A tryptophan on a helix is the most distinctive residue of this site on a type II toxin-antitoxin RelE family toxin from an unclassified Microbacterium. The site also takes in several strand residues and a helical stretch mixing polar and nonpolar side chains. The binder is a nanobody (VHH). All structures and effects on binding come from computational prediction, and none is measured.

Target sequence: MNWVTSFADSAWRDFDGLPPKIAQAIVEFTVHTLPENPLRMSKPLLEDFEGLQSARRGDYRVLFYLEEPNQLIVVRARHRRDAYRPPAPGMN

Starting nanobody: QVQLQESGGGLVQAGGSLRLSCAASGTISDFYLAGWYRQAPGKERELVASIFTKGSTFYADSVKGRFTISRDNAKNTVYLQMNSLKPEDTAVYYCAVLPRDYVSPGEPFFYWGQGTQVTVSS

Predicted starting complex, target first:
Amino acid sequence: MNWVTSFADSAWRDFDGLPPKIAQAIVEFTVHTLPENPLRMSKPLLEDFEGLQSARRGDYRVLFYLEEPNQLIVVRARHRRDAYRPPAPGMN
Amino acid sequence: QVQLQESGGGLVQAGGSLRLSCAASGTISDFYLAGWYRQAPGKERELVASIFTKGSTFYADSVKGRFTISRDNAKNTVYLQMNSLKPEDTAVYYCAVLPRDYVSPGEPFFYWGQGTQVTVSS
């Protein structure tokens, strides 16, 4: 499977608030590493966040979902302290 | 689609300077991130410098203080000014951009240039 990463508007807003070093690391992770085996590198979320996966990159969390046949759509990229704060990001 | 054309590479003596340019066919203001990577023979490609749409920058530790990334939105061009060059900087340098827009299935999300050779002689 060749997953291709894209970013929802909510993820872009999160990226604008990240320190440049962190933003660069998360981009490298989500574009090059995570697509190789996204489900093995993440865990499913439940309840208000159902349908999303959470991957860890240091103290940061990347929330995403997969859309067949090959789309990996990042919806949130935040420090673990704020990553699961409601409301859950939309799928857009 | 986005097409990238690098220029400015070449042969230079240690201690010298080069300025790389990367001209984009699309508008640079629509990209989240643009930057430069390099790859020396037998080594993995590494990030050198990047510049974000809002103007902040990131540099690899090996080039901090010597290299400066900048952009000219009017010309849709990203530059890498390389000063105090060392033989260890010898590599093919690649321009890369990450667009903010959704791309069609099967298309690359991260766009790469063809590369330009930089050779620093001792």

Numbering is sequential along each chain and follows no antibody scheme. At the start, binder Tyr32 (CDR1) and Leu98, Arg100 and Phe109 (CDR3) surround the target's Trp12, while CDR2 and the framework cover target Pro20 to Glu28. Each step is made on, and compared with, the template, meaning the best design so far.

## Step 1: positions 58 and 104

The variant with phenylalanine 58 to valine and serine 104 to proline shows better predicted binding and becomes the template. In CDR2, Val58 keeps target Lys21 but trades Gln24 for Pro20, and framework Tyr37 gains a hydrogen bond to target Gln24. The smaller side chain may make room for that bond. Position 104 in CDR3 has no lasting contact either way, though the proline could still contribute.

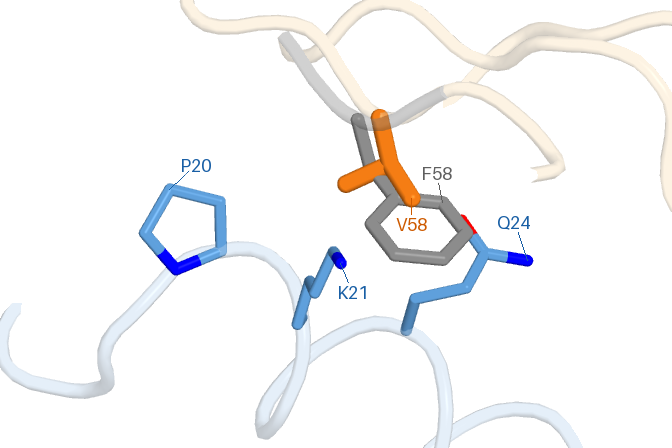
Phenylalanine 58 to valine beside target Pro20, Lys21 and Gln24, with the old side chain gray, the new one orange and target residues blue. Here and below, any dashes link polar atoms that lie close in one sampled model; the text follows the consensus of the predictions, so the two can differ.

## Step 2: positions 33, 98 and 109

Predicted affinity for the variant with leucine 33 to isoleucine, leucine 98 to glutamate and phenylalanine 109 to tyrosine drops sharply, so the template stays. No reliable pose emerges. Binder Leu98 normally lies against target Phe7, Trp12 and Val27, and a charge in that hydrophobic patch is a plausible but unisolated cause.

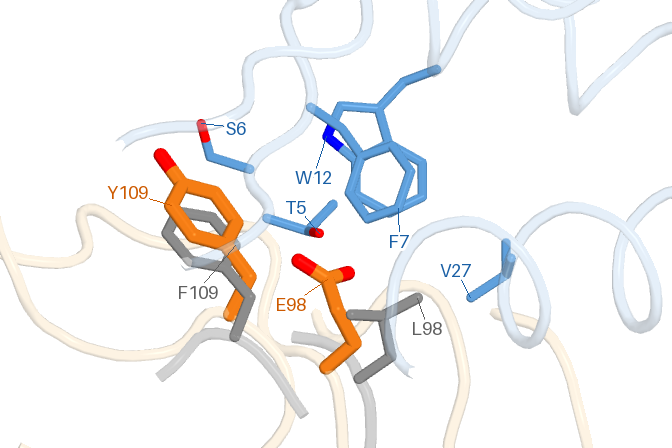
Phenylalanine 109 to tyrosine and leucine 98 to glutamate, with target Thr5, Phe7, Trp12 and Val27.

## Step 3: position 98

Leucine 98 to valine: a worse predicted binder, not kept. Valine retains target Trp12 but loses Phe7 and Val27. It is still hydrophobic, but seems too short to span the patch.

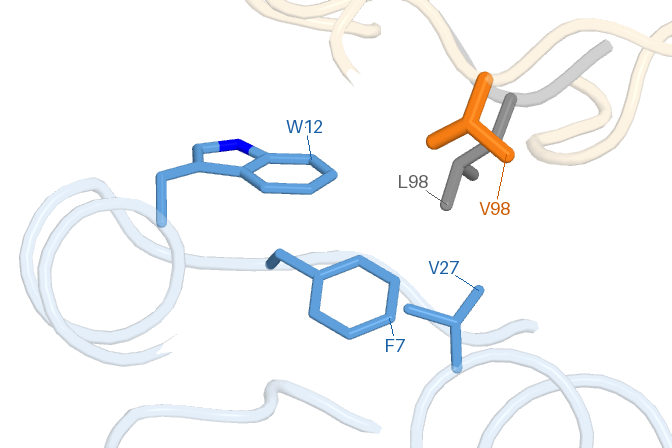
Leucine 98 to valine, with target Phe7, Trp12 and Val27.

## Step 4: positions 32, 52 and 98

The variant with tyrosine 32 to valine, phenylalanine 52 to tyrosine and leucine 98 to asparagine shows much poorer predicted binding and is dropped. It cannot be placed with confidence. The original residues cover target Trp12, Phe15, Pro20 and Val27, among others, so several nonpolar contacts are at risk and no single replacement can be blamed.

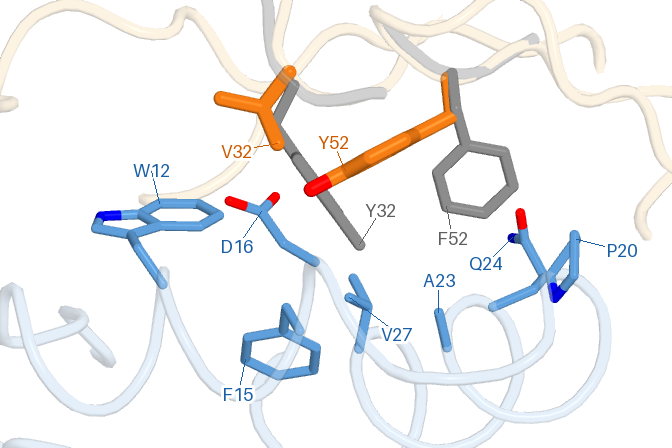
Phenylalanine 52 to tyrosine and tyrosine 32 to valine, laid onto the earlier pose, with target Trp12, Phe15, Pro20 and Gln24.

## Step 5: positions 32 and 100

Predicted affinity for the variant with tyrosine 32 to phenylalanine and arginine 100 to glycine goes down, and the template stands. Phe32 keeps the ring contacts but has no hydroxyl to bond with the backbone of target Phe15. Gly100 gives up the salt bridge to target Asp16 and most contact with Trp12. Either loss could matter.

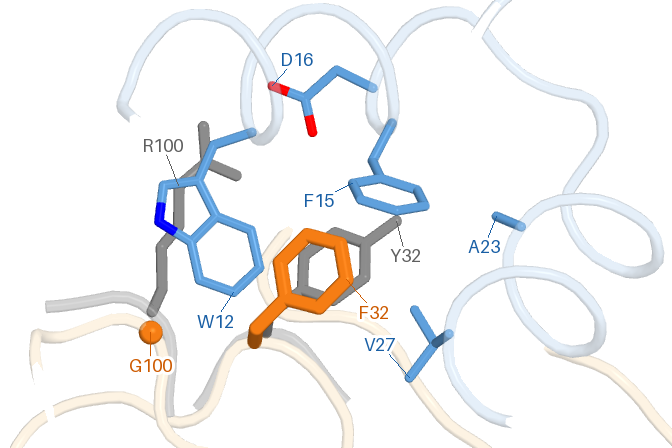
Tyrosine 32 to phenylalanine and arginine 100 to glycine, with target Trp12, Phe15 and Asp16.

## Step 6: positions 99, 109 and 110

Proline 99 to valine, phenylalanine 109 to leucine and phenylalanine 110 to tyrosine: essentially no change in predicted binding, and none is kept. Position 99 still grazes target Trp12, while 109 swaps target Ser6 for Phe7 and 110 swaps target His32 for Val27. These CDR3 contacts appear to shift without net benefit.

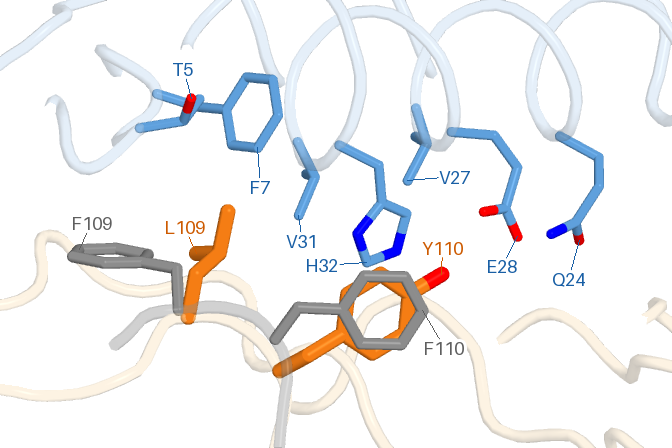
Phenylalanine 109 to leucine and phenylalanine 110 to tyrosine, with target Thr5, Phe7, Val27, Val31 and His32.

## Step 7: positions 32, 33 and 109

The variant with tyrosine 32 to arginine, leucine 33 to methionine and phenylalanine 109 to alanine shows poorer modelled binding and is set aside. Arg32 forms a salt bridge with target Asp9 but leaves Phe15. Binder Phe52, Leu98 and Arg100 also lose their hold on target Pro20, Val27 and Trp12 respectively, which probably outweighs the closer fit of Met33.

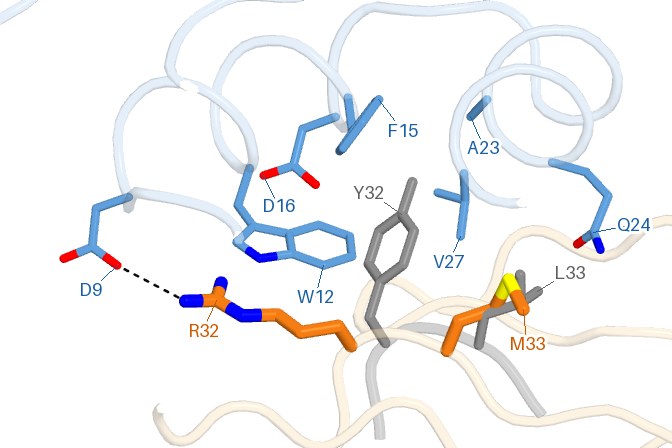
Tyrosine 32 to arginine and leucine 33 to methionine, with target Asp9, Trp12, Phe15, Gln24 and Val27.

## Step 8: position 109

Predicted affinity for the phenylalanine 109 to asparagine variant goes up, making it the template. The ring rests on target Thr5 and Ser6, whereas asparagine contacts Thr5 and Val31 and hydrogen bonds to the Thr5 backbone. An available backbone group on a strand suits a polar partner, which likely explains the gain.

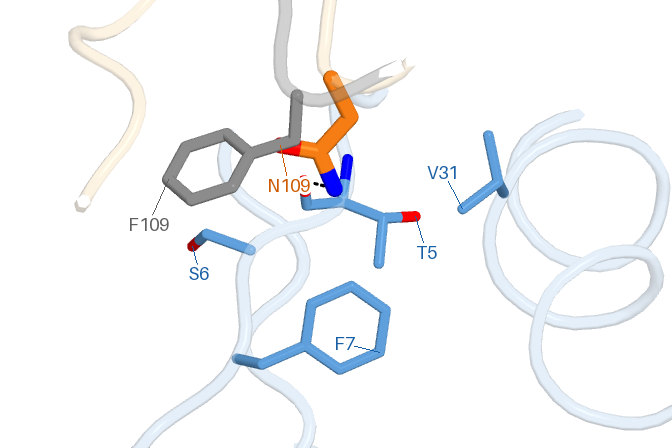
Phenylalanine 109 to asparagine, with target Thr5, Ser6, Phe7 and Val31.

## Step 9: position 108

Proline 108 to valine: about the same predicted binding, so the template is unchanged. This CDR3 proline has no stable contact, and valine only brushes target Val4, apparently too little to count.

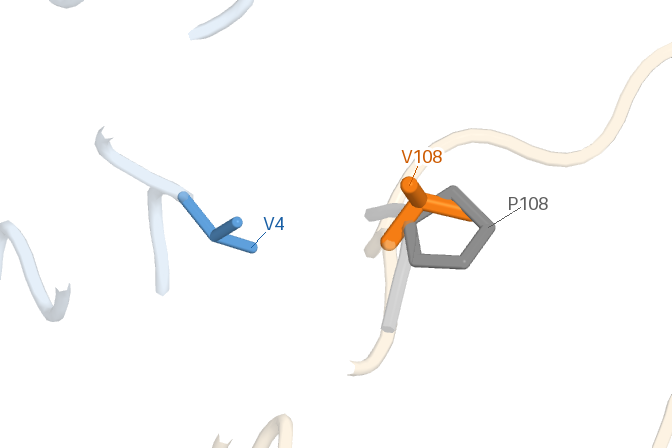
Proline 108 to valine, with target Val4.

## Step 10: positions 105, 106 and 108

The variant with proline 105 to tyrosine, glycine 106 to alanine and proline 108 to valine shows much better predicted binding and becomes the template. A stretch of CDR3 that only skimmed the target now engages its strands. Tyr105 hydrogen bonds to target Glu67 and leans on Ile73. Val108 pairs backbone to backbone with target Thr5 and also contacts Ser6, Phe7 and Val31, while binder Asn109 releases Thr5.

Unlike proline, valine has a backbone NH to donate. Since it does little alone in step 9, the neighbouring replacements may help the loop settle into place.

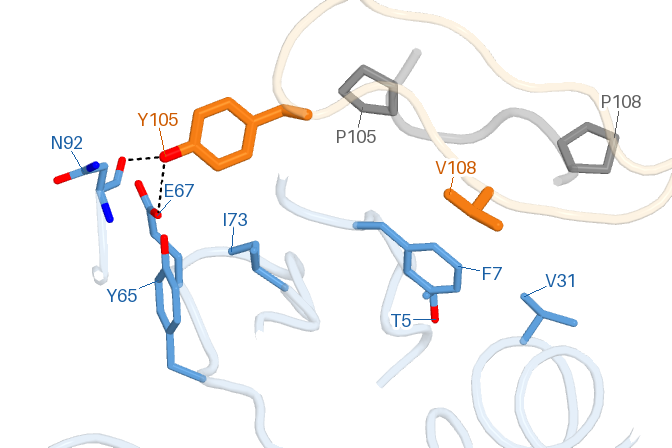
Proline 105 to tyrosine and proline 108 to valine, with the old binder laid onto the new pose beside target Thr5, Phe7, Glu67 and Ile73.

## Step 11: positions 31, 102 and 109

Predicted affinity for the variant with phenylalanine 31 to isoleucine, tyrosine 102 to proline and asparagine 109 to arginine rises, and all three pass into the template. The contacts do not explain why. Binder positions 31 and 102 make no steady contact, Arg109 only grazes target Val31, and binder Arg100 loses its salt bridge to target Asp16.

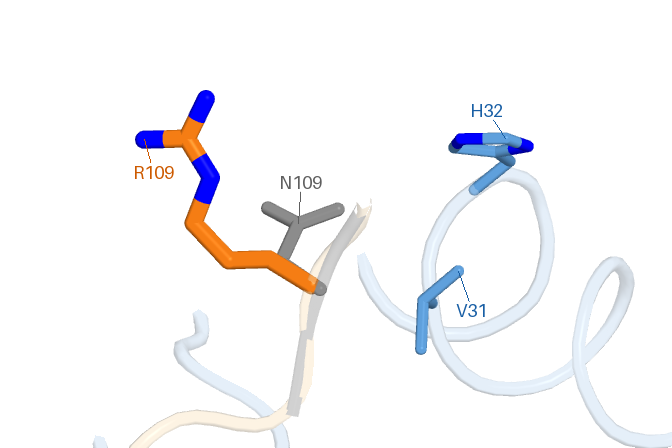
Asparagine 109 to arginine, with target Val31 and His32.

## Step 12: positions 50, 56 and 108

Serine 50 to alanine, serine 56 to threonine and valine 108 to alanine: a far worse predicted binder, discarded. In CDR2, Ala50 cannot keep the hydrogen bond to target Gln24, and Thr56 loosens against target Pro20. Ala108 keeps its backbone bond but packs only against target Phe7. Both polar and nonpolar losses may contribute.

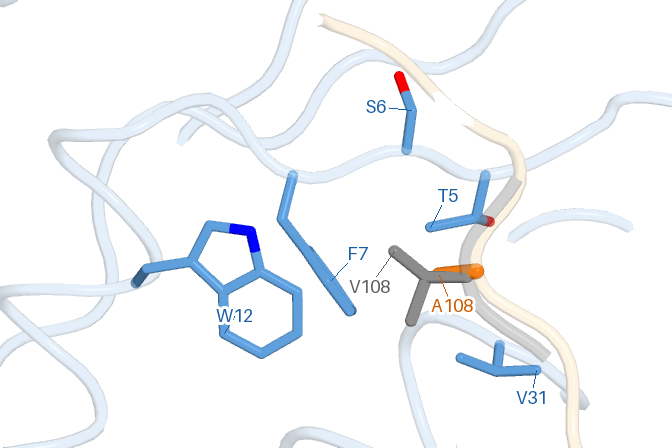
Valine 108 to alanine, with target Thr5, Ser6, Phe7 and Val31.

## Step 13: positions 54, 105 and 108

The variant with lysine 54 to serine, tyrosine 105 to proline and valine 108 to alanine shows poorer computed binding and is not kept. Lys54 in CDR2 has little contact to lose. Pro105 scarcely reaches target Ile73, and Ala108 loses target Ser6 and Val31. The backbone bond again survives, suggesting that the side-chain packing around it matters too.

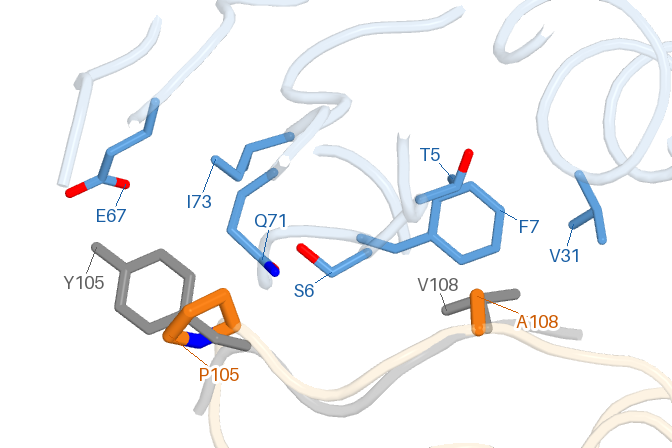
Valine 108 to alanine and tyrosine 105 to proline, with target Thr5, Ser6, Val31 and Ile73.

## Step 14: position 32

Predicted affinity for the tyrosine 32 to arginine variant falls steeply, so tyrosine stays. Arginine still touches target Trp12 and adds a salt bridge to Asp16, but binder Phe110 loses target Val31. A charge pair seems a poor substitute for an aromatic ring beside the tryptophan.

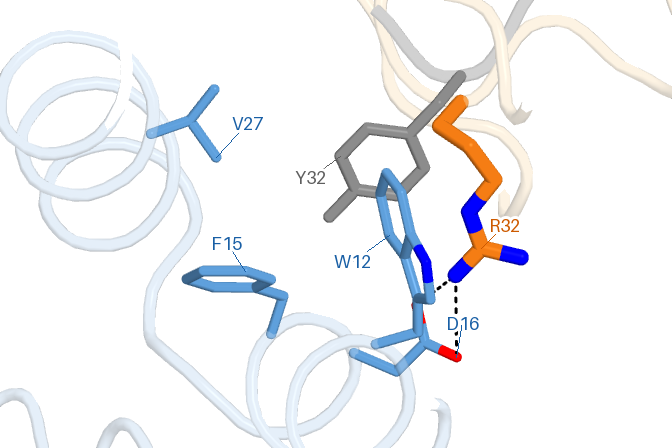
Tyrosine 32 to arginine, with target Trp12, Phe15 and Asp16.

## Step 15: position 33

Leucine 33 to threonine: no real change in predicted binding, and leucine stays. This CDR1 leucine only skims target Gln24 and Val27, whereas threonine hydrogen bonds to Gln24, and binder Tyr32 and Leu98 regain contacts. The cost of taking polar groups out of water may offset these gains.

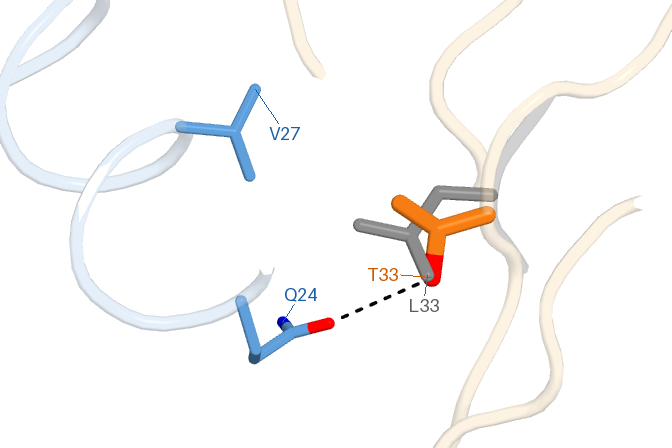
Leucine 33 to threonine, with target Gln24 and Val27.

## Step 16: positions 98 and 110

The variant with leucine 98 to tyrosine and phenylalanine 110 to tryptophan shows much poorer predicted binding and is dropped. Tyr98 meets target Phe7, Trp12 and Val31, but Trp110 loses target Glu28 and His32. Binder Tyr105 also leaves target Ile73, and Val108 loses its backbone bond to target Thr5. The added bulk may push CDR3 off the strands.

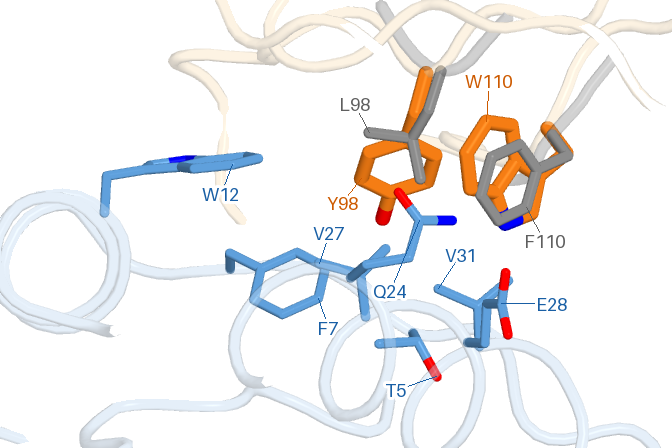
Phenylalanine 110 to tryptophan and leucine 98 to tyrosine, with target Thr5, Phe7, Trp12, Glu28 and Val31.

## The final design

The best design is the template from step 11, which combines the replacements of steps 1, 8, 10 and 11, with arginine superseding asparagine at 109. It is predicted to bind far better than the start, through a confidently modelled interface.

Final nanobody: QVQLQESGGGLVQAGGSLRLSCAASGTISDIYLAGWYRQAPGKERELVASIFTKGSTVYADSVKGRFTISRDNAKNTVYLQMNSLKPEDTAVYYCAVLPRDPVPYAEVRFYWGQGTQVTVSS

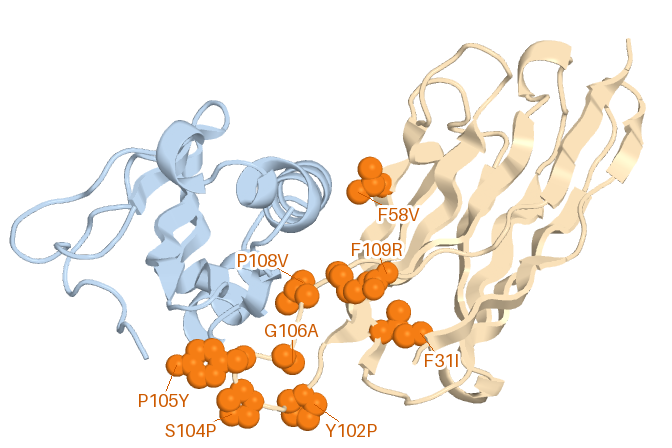
The whole final complex, with the target pale blue, the binder pale orange and side chains that differ from the start as orange spheres.

## What the target wants

The predictions favor a binder that covers both helices and strands. Target Trp12 takes tyrosine at binder position 32, with Arg100 alongside. Target Gln24 takes hydroxyls from binder Tyr37 and Ser50, and target Pro20 takes nonpolar contact from Phe52 and Val58. Binder Phe110 lays its ring across target Val27 to His32. On the strands, the favored combination is an aromatic Tyr105 against target Ile73 and a Val108 that supplies both packing and a backbone bond to target Thr5. Many of these preferences rest on grouped replacements.

The predictions disfavor arginine at binder position 32, even with a new salt bridge. Leucine remains preferred at 98 despite its light final contact, as every variant with a shorter, polar, charged or bulkier residue there fares worse. Alanine at 108 appears only in weaker predicted binders. Positions 33 and 109 look more tolerant, but replacements that pull CDR3 away from the strands are best avoided.